Interviewer: A leucine on one loop of the target, thiosulfate dehydrogenase from Thermaceae, sits ringed by the side chains of an antibody Fv.

The target sequence is: MNRPSTLLLVLITTLVFAQPPAPSISTQAQRGMALVLQQCAACHGARLEGRYGPPLSGPHFLGRWGGRGAEELRRYILTRMPLGRAGSLSQEQTLDLLAYLLQANGVLHAETLNLEALPKLVLPRP

The starting Fv is: VH: QVQLVQSGAEVKKPGASVKVSCKASGYDFIRYFIHWVRQAPGQGLEWMGYIYPVKSMTKYNEKFKGKATMTSDTSASTAYMELSSLRSDDTAVYYCARSSWDTEGFDYWGQGTTVTVSS VL: DIVMTQSPSTLSASVGDRVTITCKASQSIIVWLAWYQQKPGKAPKLLISDATSLESGVPSRFSGSGSGTEFTLTISSLQPDDFATYFCQQYEETPETFGQGTKLEIK

Co-folded model of the target and the binder:
Amino acid sequence: MNRPSTLLLVLITTLVFAQPPAPSISTQAQRGMALVLQQCAACHGARLEGRYGPPLSGPHFLGRWGGRGAEELRRYILTRMPLGRAGSLSQEQTLDLLAYLLQANGVLHAETLNLEALPKLVLPRP
Amino acid sequence: QVQLVQSGAEVKKPGASVKVSCKASGYDFIRYFIHWVRQAPGQGLEWMGYIYPVKSMTKYNEKFKGKATMTSDTSASTAYMELSSLRSDDTAVYYCARSSWDTEGFDYWGQGTTVTVSS
Amino acid sequence: DIVMTQSPSTLSASVGDRVTITCKASQSIIVWLAWYQQKPGKAPKLLISDATSLESGVPSRFSGSGSGTEFTLTISSLQPDDFATYFCQQYEETPETFGQGTKLEIK
């Protein structure tokens, strides 16, 4: 009654082996990505590529933010975004967003981000 | 060439209104903020607020809420600022200036519009 | 509101002099500061953004430094074209605010 067919199990395992594994992201960064899609993507693009607002990843973003601390970026997001309703994000939401942005820019590799770590994190130059 | 060209000087009586225009050219109008800055005679610069033309997003200096109304017409690449209930201390030069997400300094300014309020 | 205080209010100098203008913020603005030059009857001109970044077309004798609450504009060797009023501006938070200005006069 609840048994999947052998053909379905073969298809599942074939699809898993046919695709390279995606880099894992932390649960924190997954929450950040969801918040980006819900609240940021209209201006910044669903893949952080930019639309009405600038890209949030890649050489253009790192040209602006490279060499600056992650704490500076956190405060910018917390106090100035989203445009038109700045200050509407909680500190936890902002940290989740930041974890996603840092991971998307190669600063984090699935680590959980906390406030104590921020002064030591610097965004790379492009 | 990036340009911001403002409407001409205005002489108004107390209680009247004035609408200053700021015509932009040489860049993608909807990707830049337009700020309004006033300078009373012999005085410094005072930020009044901005408009971001995408969905007409505005932010006002609280001092000018109810006094100033900022709008834009994206099809004409033009920003507007209306001042209502003019008083003699509204006499000033009013500048428009642009900024972007990448350069938050005001890299291009209009030539200024002198508004004189006298009876 | 963040208060920006410039010093000095007026500065007399000669062509060739090195000049320094200081801007103090009432609270940290990190690096979110610009410098402007304004000549009589003209709009301000952006010289420096983000405390230190020289605007394209601005001569290299202009430089900016500082972070947090204290910022400096330096002109390494004054030219006749540099006699003007200079303003700093913070854009860390709204309302954005300007310093009161420094008038640089010929001695």
């Amino acid at each position: 009654m609840n048994r999947p067919s052998t053909l379905l199990l073969v298809l599942i395992t074939t699809l898993v082996f046919a695709q390279p594994p995606a880099p894992s992201i932390s649960t924190q960064a997954q929450r950040g990505m969801a918040l980006v899609l819900q609240q940021c993507a209209a201006c910044h693009g669903a893949r952080l590529e930019g639309r009405y607002g600038p890209p949030l990843s890649g050489p253009h973003f790192l040209g602006r933010w490279g060499g600056r601390g992650a704490e500076e970026l956190r405060r910018y997001i917390l106090t100035r975004m989203p445009l038109g309703r700045a200050g509407s994000l909680s500190q936890e939401q902002t940290l989740d967003l930041l974890a996603y942005l840092l991971q998307a820019n190669g600063v984090l590799h699935a680590e959980t981000l906390n406030l104590e770590a921020l002064p030591k994190l610097v965004l790379p130059r492009p | 060439q990036v340009q911001l060209v403002q409407s001409g000087a205005e002489v108004k009586k107390p209680g009247a209104s004035v609408k200053v225009s700021c015509k932009a050219s040489g860049y993608d109008f909807i990707r830049y903020f337009i700020h309004w800055v006033r300078q009373a005679p012999g005085q410094g610069l005072e930020w009044m607020g901005y408009i971001y033309p995408v969905k007409s997003m505005t932010k006002y200096n609280e001092k000018f809420k109810g006094k100033a109304t900022m709008t834009s017409d994206t099809s004409a690449s033009t920003a507007y600022m209306e001042l209502s209930s003019l008083r003699s201390d509204d006499t000033a030069v009013y500048y428009c200036a642009r900024s972007s997400w990448d350069t938050e300094g005001f890299d291009y300014w209009g030539q200024g519009t002198t508004v004189t309020v006298s009876s | 509101d963040i208060v920006m205080t410039q010093s000095p209010s007026t500065l007399s100098a000669s062509v060739g002099d090195r000049v320094t203008i200081t801007c103090k913020a009432s609270q940290s603005i990190i690096v979110w500061l610009a410098w402007y030059q304004q000549k009589p009857g003209k709009a301000p001109k952006l010289l420096i953004s983000d405390a230190t970044s020289l605007e394209s077309g601005v001569p290299s004798r202009f430089s900016g430094s500082g972070s947090g609450t204290e910022f400096t504009l330096t002109i390494s060797s004054l030219q006749p074209d540099d006699f003007a009023t200079y303003f700093c501006q913070q854009y860390e938070e709204t309302p954005e605010t300007f310093g009161q200005g420094t008038k640089l006069e010929i001695k």

How should we read the candidates?

Designer: Every structure and outcome is computed, and none is backed by experiment. Each candidate is compared with the template, the best design so far. Binder residues are marked VH or VL and numbered sequentially along each chain.

Interviewer: Take VH Arg31Asp with VL Asp50Ile. The arginine, in CDR-H1, hydrogen-bonds to the backbone of target Arg51, while the aspartate, in CDR-L2, forms salt bridges with target Arg64 and Arg68.

Designer: The pair is predicted to diminish binding, so the template stays. No reliable pose emerges. Both replacements remove polar partners of the target, and either could be responsible.

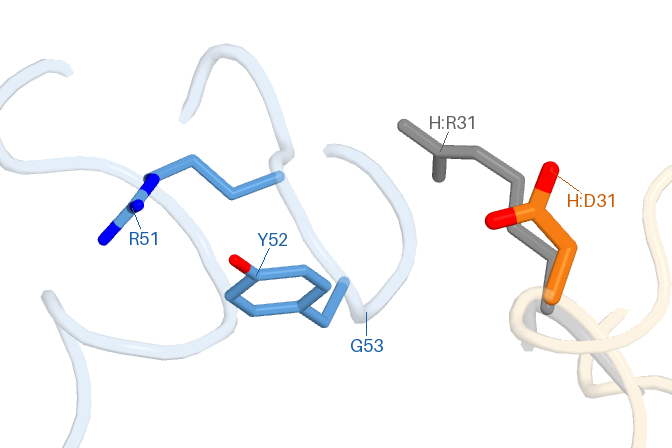
VH Arg31Asp is laid onto the earlier pose, with the old side chain gray, the new one orange, and target Arg51, Tyr52 and Gly53 blue. Throughout, dashed lines are the polar contacts of just the one model drawn; the text counts only contacts that most of the models share.

Interviewer: What about VH Ile30Val with VH Tyr50Asp? The isoleucine has no steady contact, and the tyrosine, in CDR-H2, rests against target Leu83.

Designer: Predicted binding is reduced, and neither is kept. The placement is uncertain, but a charge beside that hydrophobic leucine is a plausible cost.

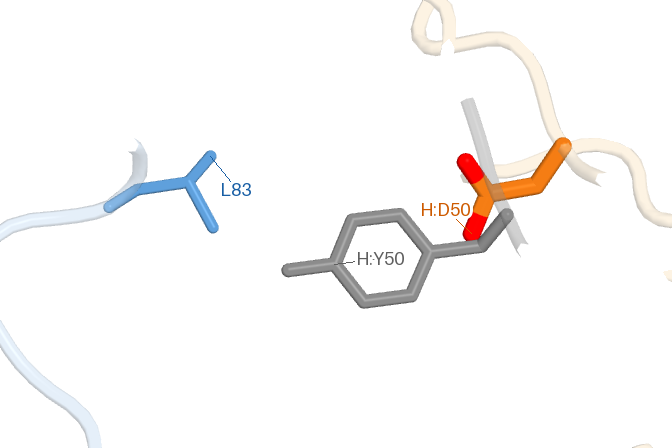
VH Tyr50Asp is shown with target Leu83.

Interviewer: And VH Arg31Gln alone, at the position bonded to the target's Arg51 backbone?

Designer: It is predicted to bind worse, so arginine stays. There is no dependable pose to inspect. Glutamine can donate hydrogen bonds, but may lack the reach or charge that suits this spot.

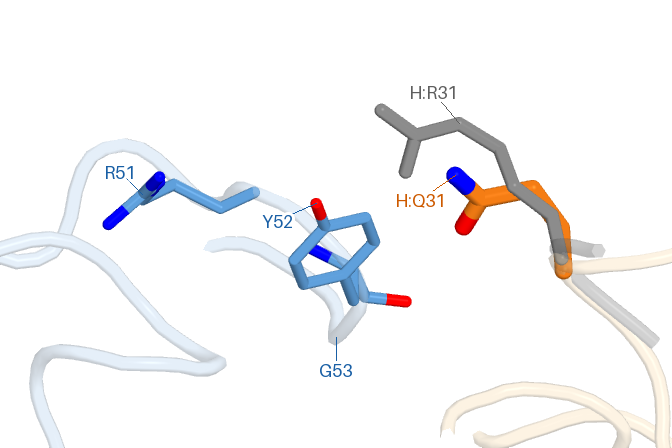
VH Arg31Gln is shown with target Arg51, Tyr52 and Gly53.

Interviewer: Consider VH Trp101Phe with VL Thr94Tyr. The CDR-H3 tryptophan lies against target Gly53, Pro54, Met81 and Leu83, and the CDR-L3 threonine makes no lasting contact.

Designer: Together they are predicted to boost binding, giving a new template. The phenylalanine keeps that packing and gains a backbone hydrogen bond to target Arg64, as VH Asp102 loses its own. The tyrosine hydrogen-bonds to target Arg80 and packs against it and Ala86. Its longer reach may explain the gain, though the replacements aren't separated.

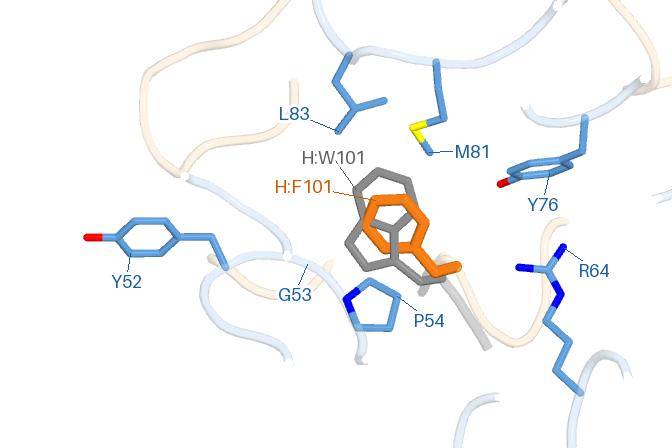
VH Trp101Phe is shown with target residues including Pro54, Arg64, Met81 and Leu83.

Interviewer: How does VL Glu92Tyr fare? This CDR-L3 glutamate has a salt bridge to target Arg75 and a backbone hydrogen bond to target Thr79.

Designer: Predicted binding is improved, and the replacement is kept. The backbone bond survives, and tyrosine both hydrogen-bonds to Arg75 and lies against it, perhaps covering the arginine better. VL Trp32 also gains a hydrogen bond to target Glu72.

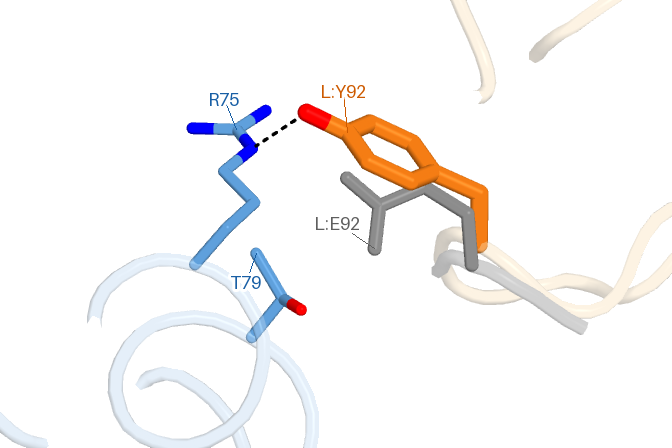
VL Glu92Tyr is shown with target Arg75 and Thr79.

Interviewer: What of VH Val54Gly with VL Tyr94Ala? The CDR-H2 valine touches target Tyr52, and the VL tyrosine engages target Arg80 and Ala86.

Designer: That candidate is predicted to bind far worse and is dropped. It has no convincing pose. Both replacements strip away packing surface, which probably matters.

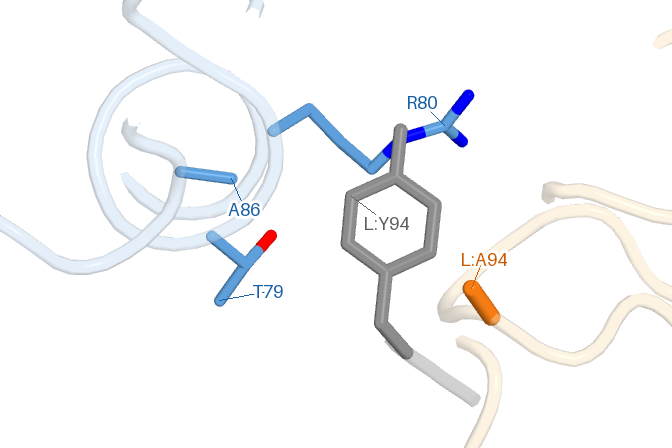
VL Tyr94Ala is shown with target Thr79, Arg80 and Ala86.

Interviewer: And VL Asp50Thr? In this template, the aspartate only grazes target Arg68.

Designer: Predicted binding is sharply reduced, so aspartate stays. The pose is unresolved, and so faint a contact doesn't explain the loss. Negative charge near the target's arginines may help even at a distance.

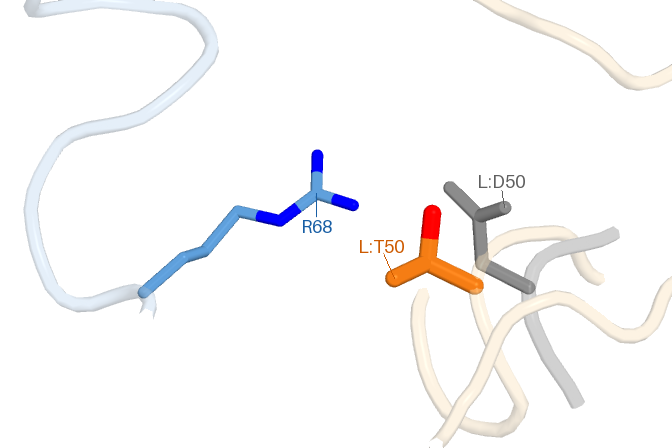
VL Asp50Thr is shown with target Arg68.

Interviewer: What happens with VH Met57Ile, where the CDR-H2 methionine leans on target Leu83?

Designer: Predicted binding is essentially unchanged, and the template keeps methionine. Isoleucine meets the same leucine, suggesting that either hydrophobic side chain serves. Elsewhere, VL Ile30 gains contact with target Arg75, and VH Glu104 loses its salt bridge to target Arg64.

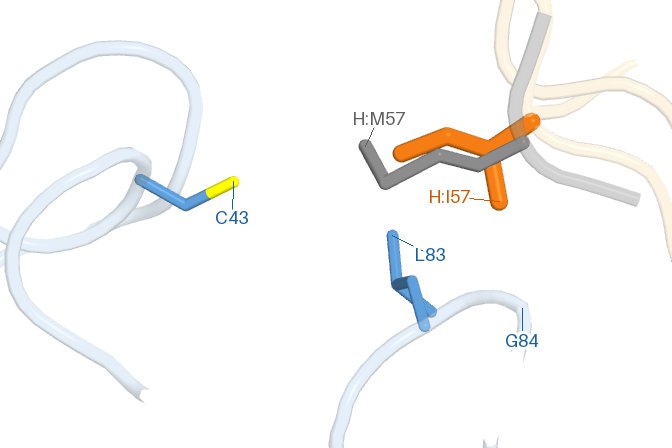
VH Met57Ile is shown with target Cys43, Leu83 and Gly84.

Interviewer: Take VH Tyr50Ile with VL Trp32His. The tyrosine now just brushes target Leu83 and Gly84. The CDR-L1 tryptophan hydrogen-bonds to target Glu72 and packs against it, Arg75 and Tyr76.

Designer: They are predicted to diminish binding greatly, and neither carries forward. No trustworthy pose appears. Histidine may cover too little of that target helix, though the VH replacement could contribute.

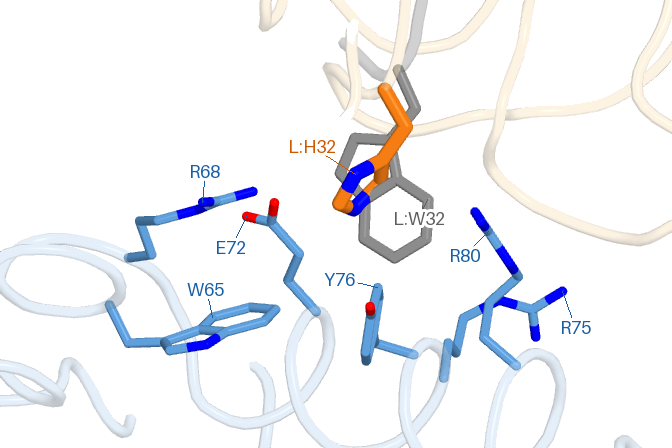
VL Trp32His is shown with target residues including Glu72, Arg75 and Tyr76.

Interviewer: What about VL Glu96Phe, in CDR-L3? The glutamate hardly reaches target Arg80.

Designer: This candidate is predicted to bind better and becomes the template. Phenylalanine packs against Arg80, so a ring seems more useful here than a poorly engaged charge. VH Met57 picks up target Gly84, while VL Tyr94 loses target Ala86.

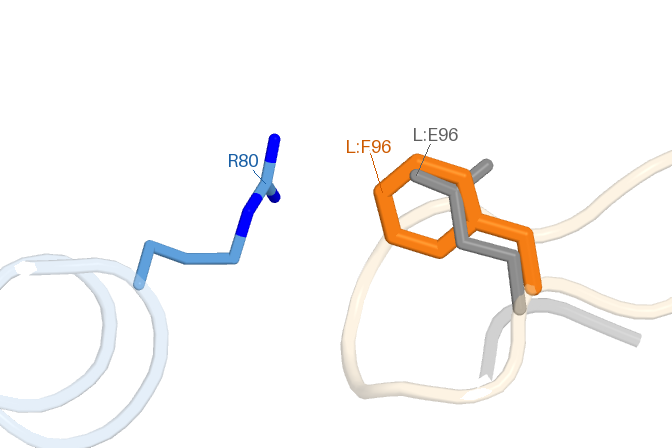
VL Glu96Phe is shown with target Arg80.

Interviewer: And VH Glu104Tyr? That CDR-H3 glutamate forms salt bridges with target Arg64 and Arg80.

Designer: Predicted binding is greatly reduced, so glutamate stays. Tyrosine hydrogen-bonds to target Arg64 and packs against it and Tyr76, but the salt bridges vanish, as does the hydrogen bond from VL Tyr94 to target Arg80. A neutral ring apparently cannot replace a charge held between arginines.

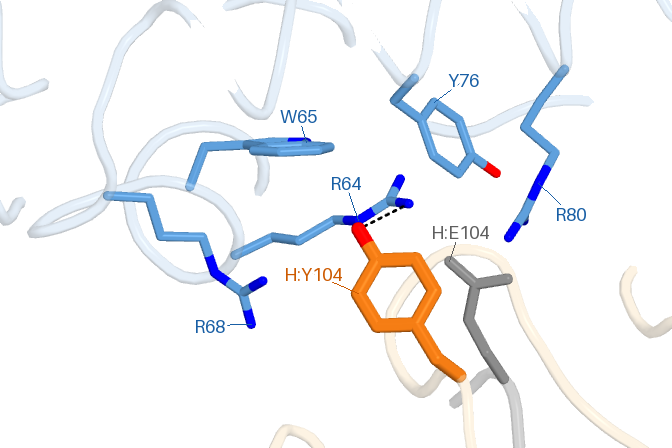
VH Glu104Tyr is shown with target residues including Arg64, Tyr76 and Arg80.

Interviewer: How about VL Trp32Tyr? The tryptophan currently hydrogen-bonds to target Glu72 and rests on it and Tyr76.

Designer: It is predicted to boost binding and joins the template. Tyrosine hydrogen-bonds to and packs against both target Arg68 and Glu72, although VL Tyr94 loses its hydrogen bond to target Arg80. A hydroxyl that can both donate and accept may suit these oppositely charged neighbours.

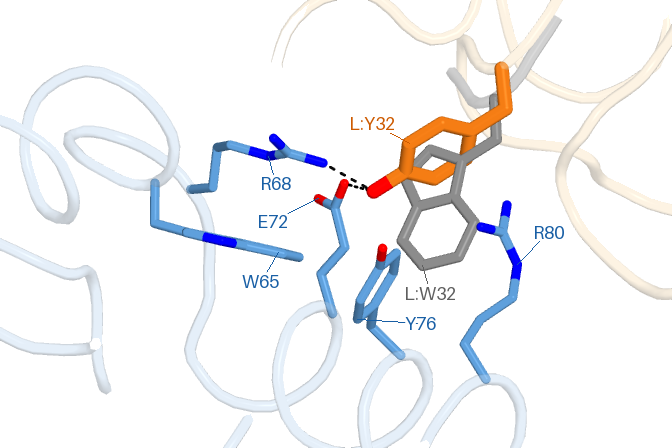
VL Trp32Tyr is shown with target residues including Arg68, Glu72 and Tyr76.

Interviewer: Consider VH Val54Gly with VL Ile30Pro. The valine sits against target Tyr52, and the CDR-L1 isoleucine against target Glu72.

Designer: The pair is predicted to bind worse and is set aside. Glycine scarcely meets target Tyr52, and proline has no steady contact. VH Tyr52 gains packing with target Tyr52, and VH Lys55 with target Cys43, but this seems too little to compensate.

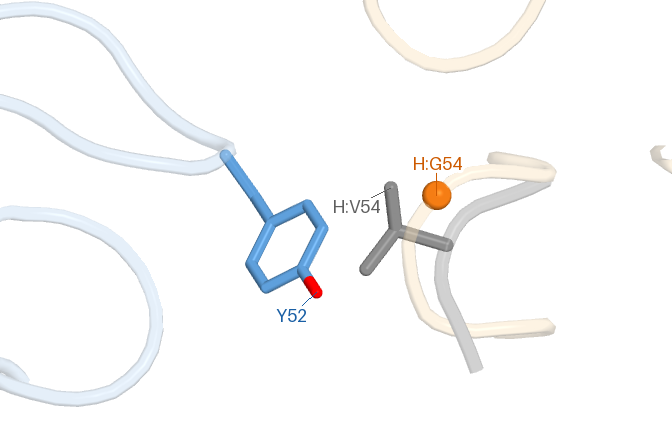
VH Val54Gly is shown with target Tyr52.

Interviewer: What does VH Tyr52Asn do? This CDR-H2 tyrosine hydrogen-bonds to the backbone of target Tyr52 and flanks target Leu83.

Designer: It is predicted to diminish binding severely, so tyrosine remains. No credible pose results. Asparagine is probably too short to provide both the bond and the packing.

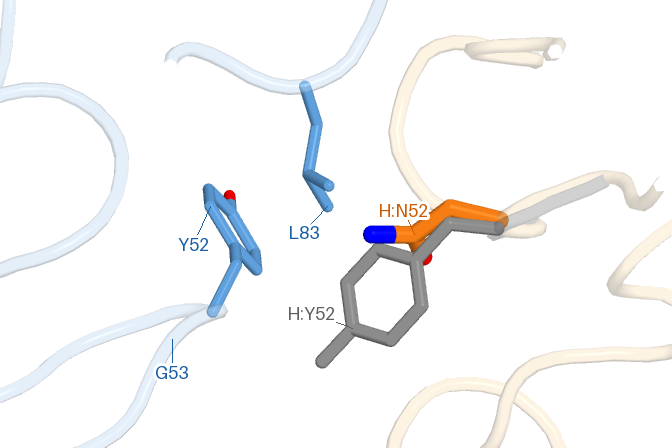
VH Tyr52Asn is laid onto the earlier pose beside target Tyr52, Gly53 and Leu83.

Interviewer: And VH Phe101Trp with VL Val31Asp? The phenylalanine contacts target Pro54, Met81 and Leu83, while the CDR-L1 valine has no regular partner.

Designer: Predicted binding is improved, and both are kept. Tryptophan adds target Gly53 to that packing. The aspartate forms a salt bridge with target Arg68, which loses its hydrogen bond to VL Tyr32. These gains seem to outweigh placing the aspartate near the like charge of target Glu72, but neither replacement can be credited alone.

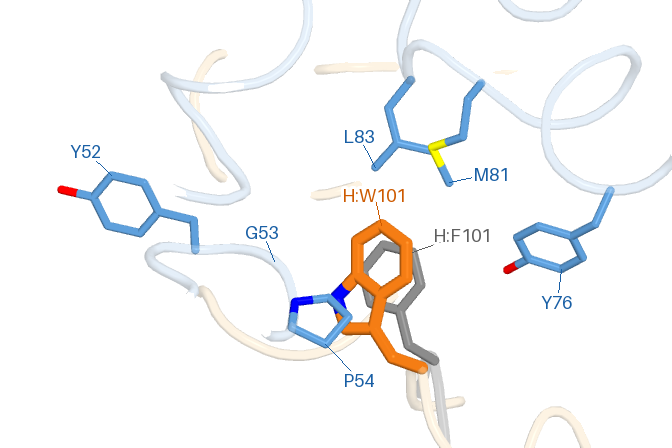
VH Phe101Trp is shown with target residues including Gly53, Pro54, Met81 and Leu83.

Interviewer: Which design ranks best overall?

Designer: That last candidate, which is predicted to bind far better than the start. It carries VL Val31Asp, Trp32Tyr, Glu92Tyr, Thr94Tyr and Glu96Phe, with VH back at its starting sequence.

Its sequence is: VH: QVQLVQSGAEVKKPGASVKVSCKASGYDFIRYFIHWVRQAPGQGLEWMGYIYPVKSMTKYNEKFKGKATMTSDTSASTAYMELSSLRSDDTAVYYCARSSWDTEGFDYWGQGTTVTVSS VL: DIVMTQSPSTLSASVGDRVTITCKASQSIIDYLAWYQQKPGKAPKLLISDATSLESGVPSRFSGSGSGTEFTLTISSLQPDDFATYFCQQYYEYPFTFGQGTKLEIK

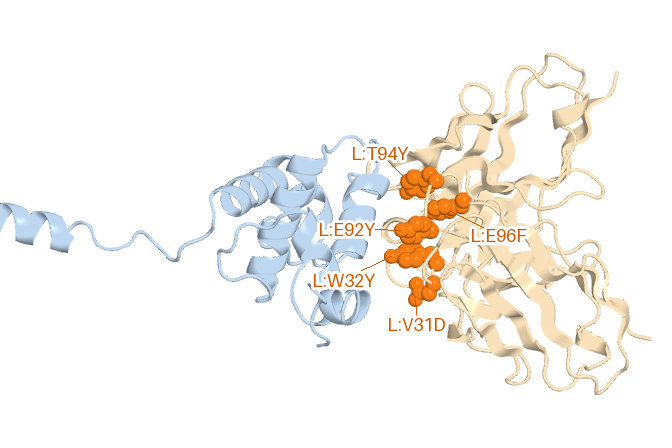
The final complex shows the target in pale blue and the binder in pale orange, with side chains that differ from the start as orange spheres.

Interviewer: So what does this target want from a binder?

Designer: The predictions favor a hydrophobic collar around target Leu83, made of VH Phe33, Tyr52 and Trp101, with methionine or isoleucine at VH position 57. Nearby, they favor VH Arg31 for its hydrogen bond to the target backbone and VH Val54 for packing.

The target's arginines call for two kinds of partner. Acids are favored at VH Glu104 and VL Asp50, and possibly VL Asp31. Rings are favored at VL Tyr92 against target Arg75, and at VL Phe96 and probably VL Tyr94 against target Arg80. Beside target Glu72, VL Tyr32 is preferred.

The predictions argue against shrinking the packing side chains, against putting a charge beside the leucine, though that is only seen in a pair, and against trading the glutamate between target Arg64 and Arg80 for tyrosine.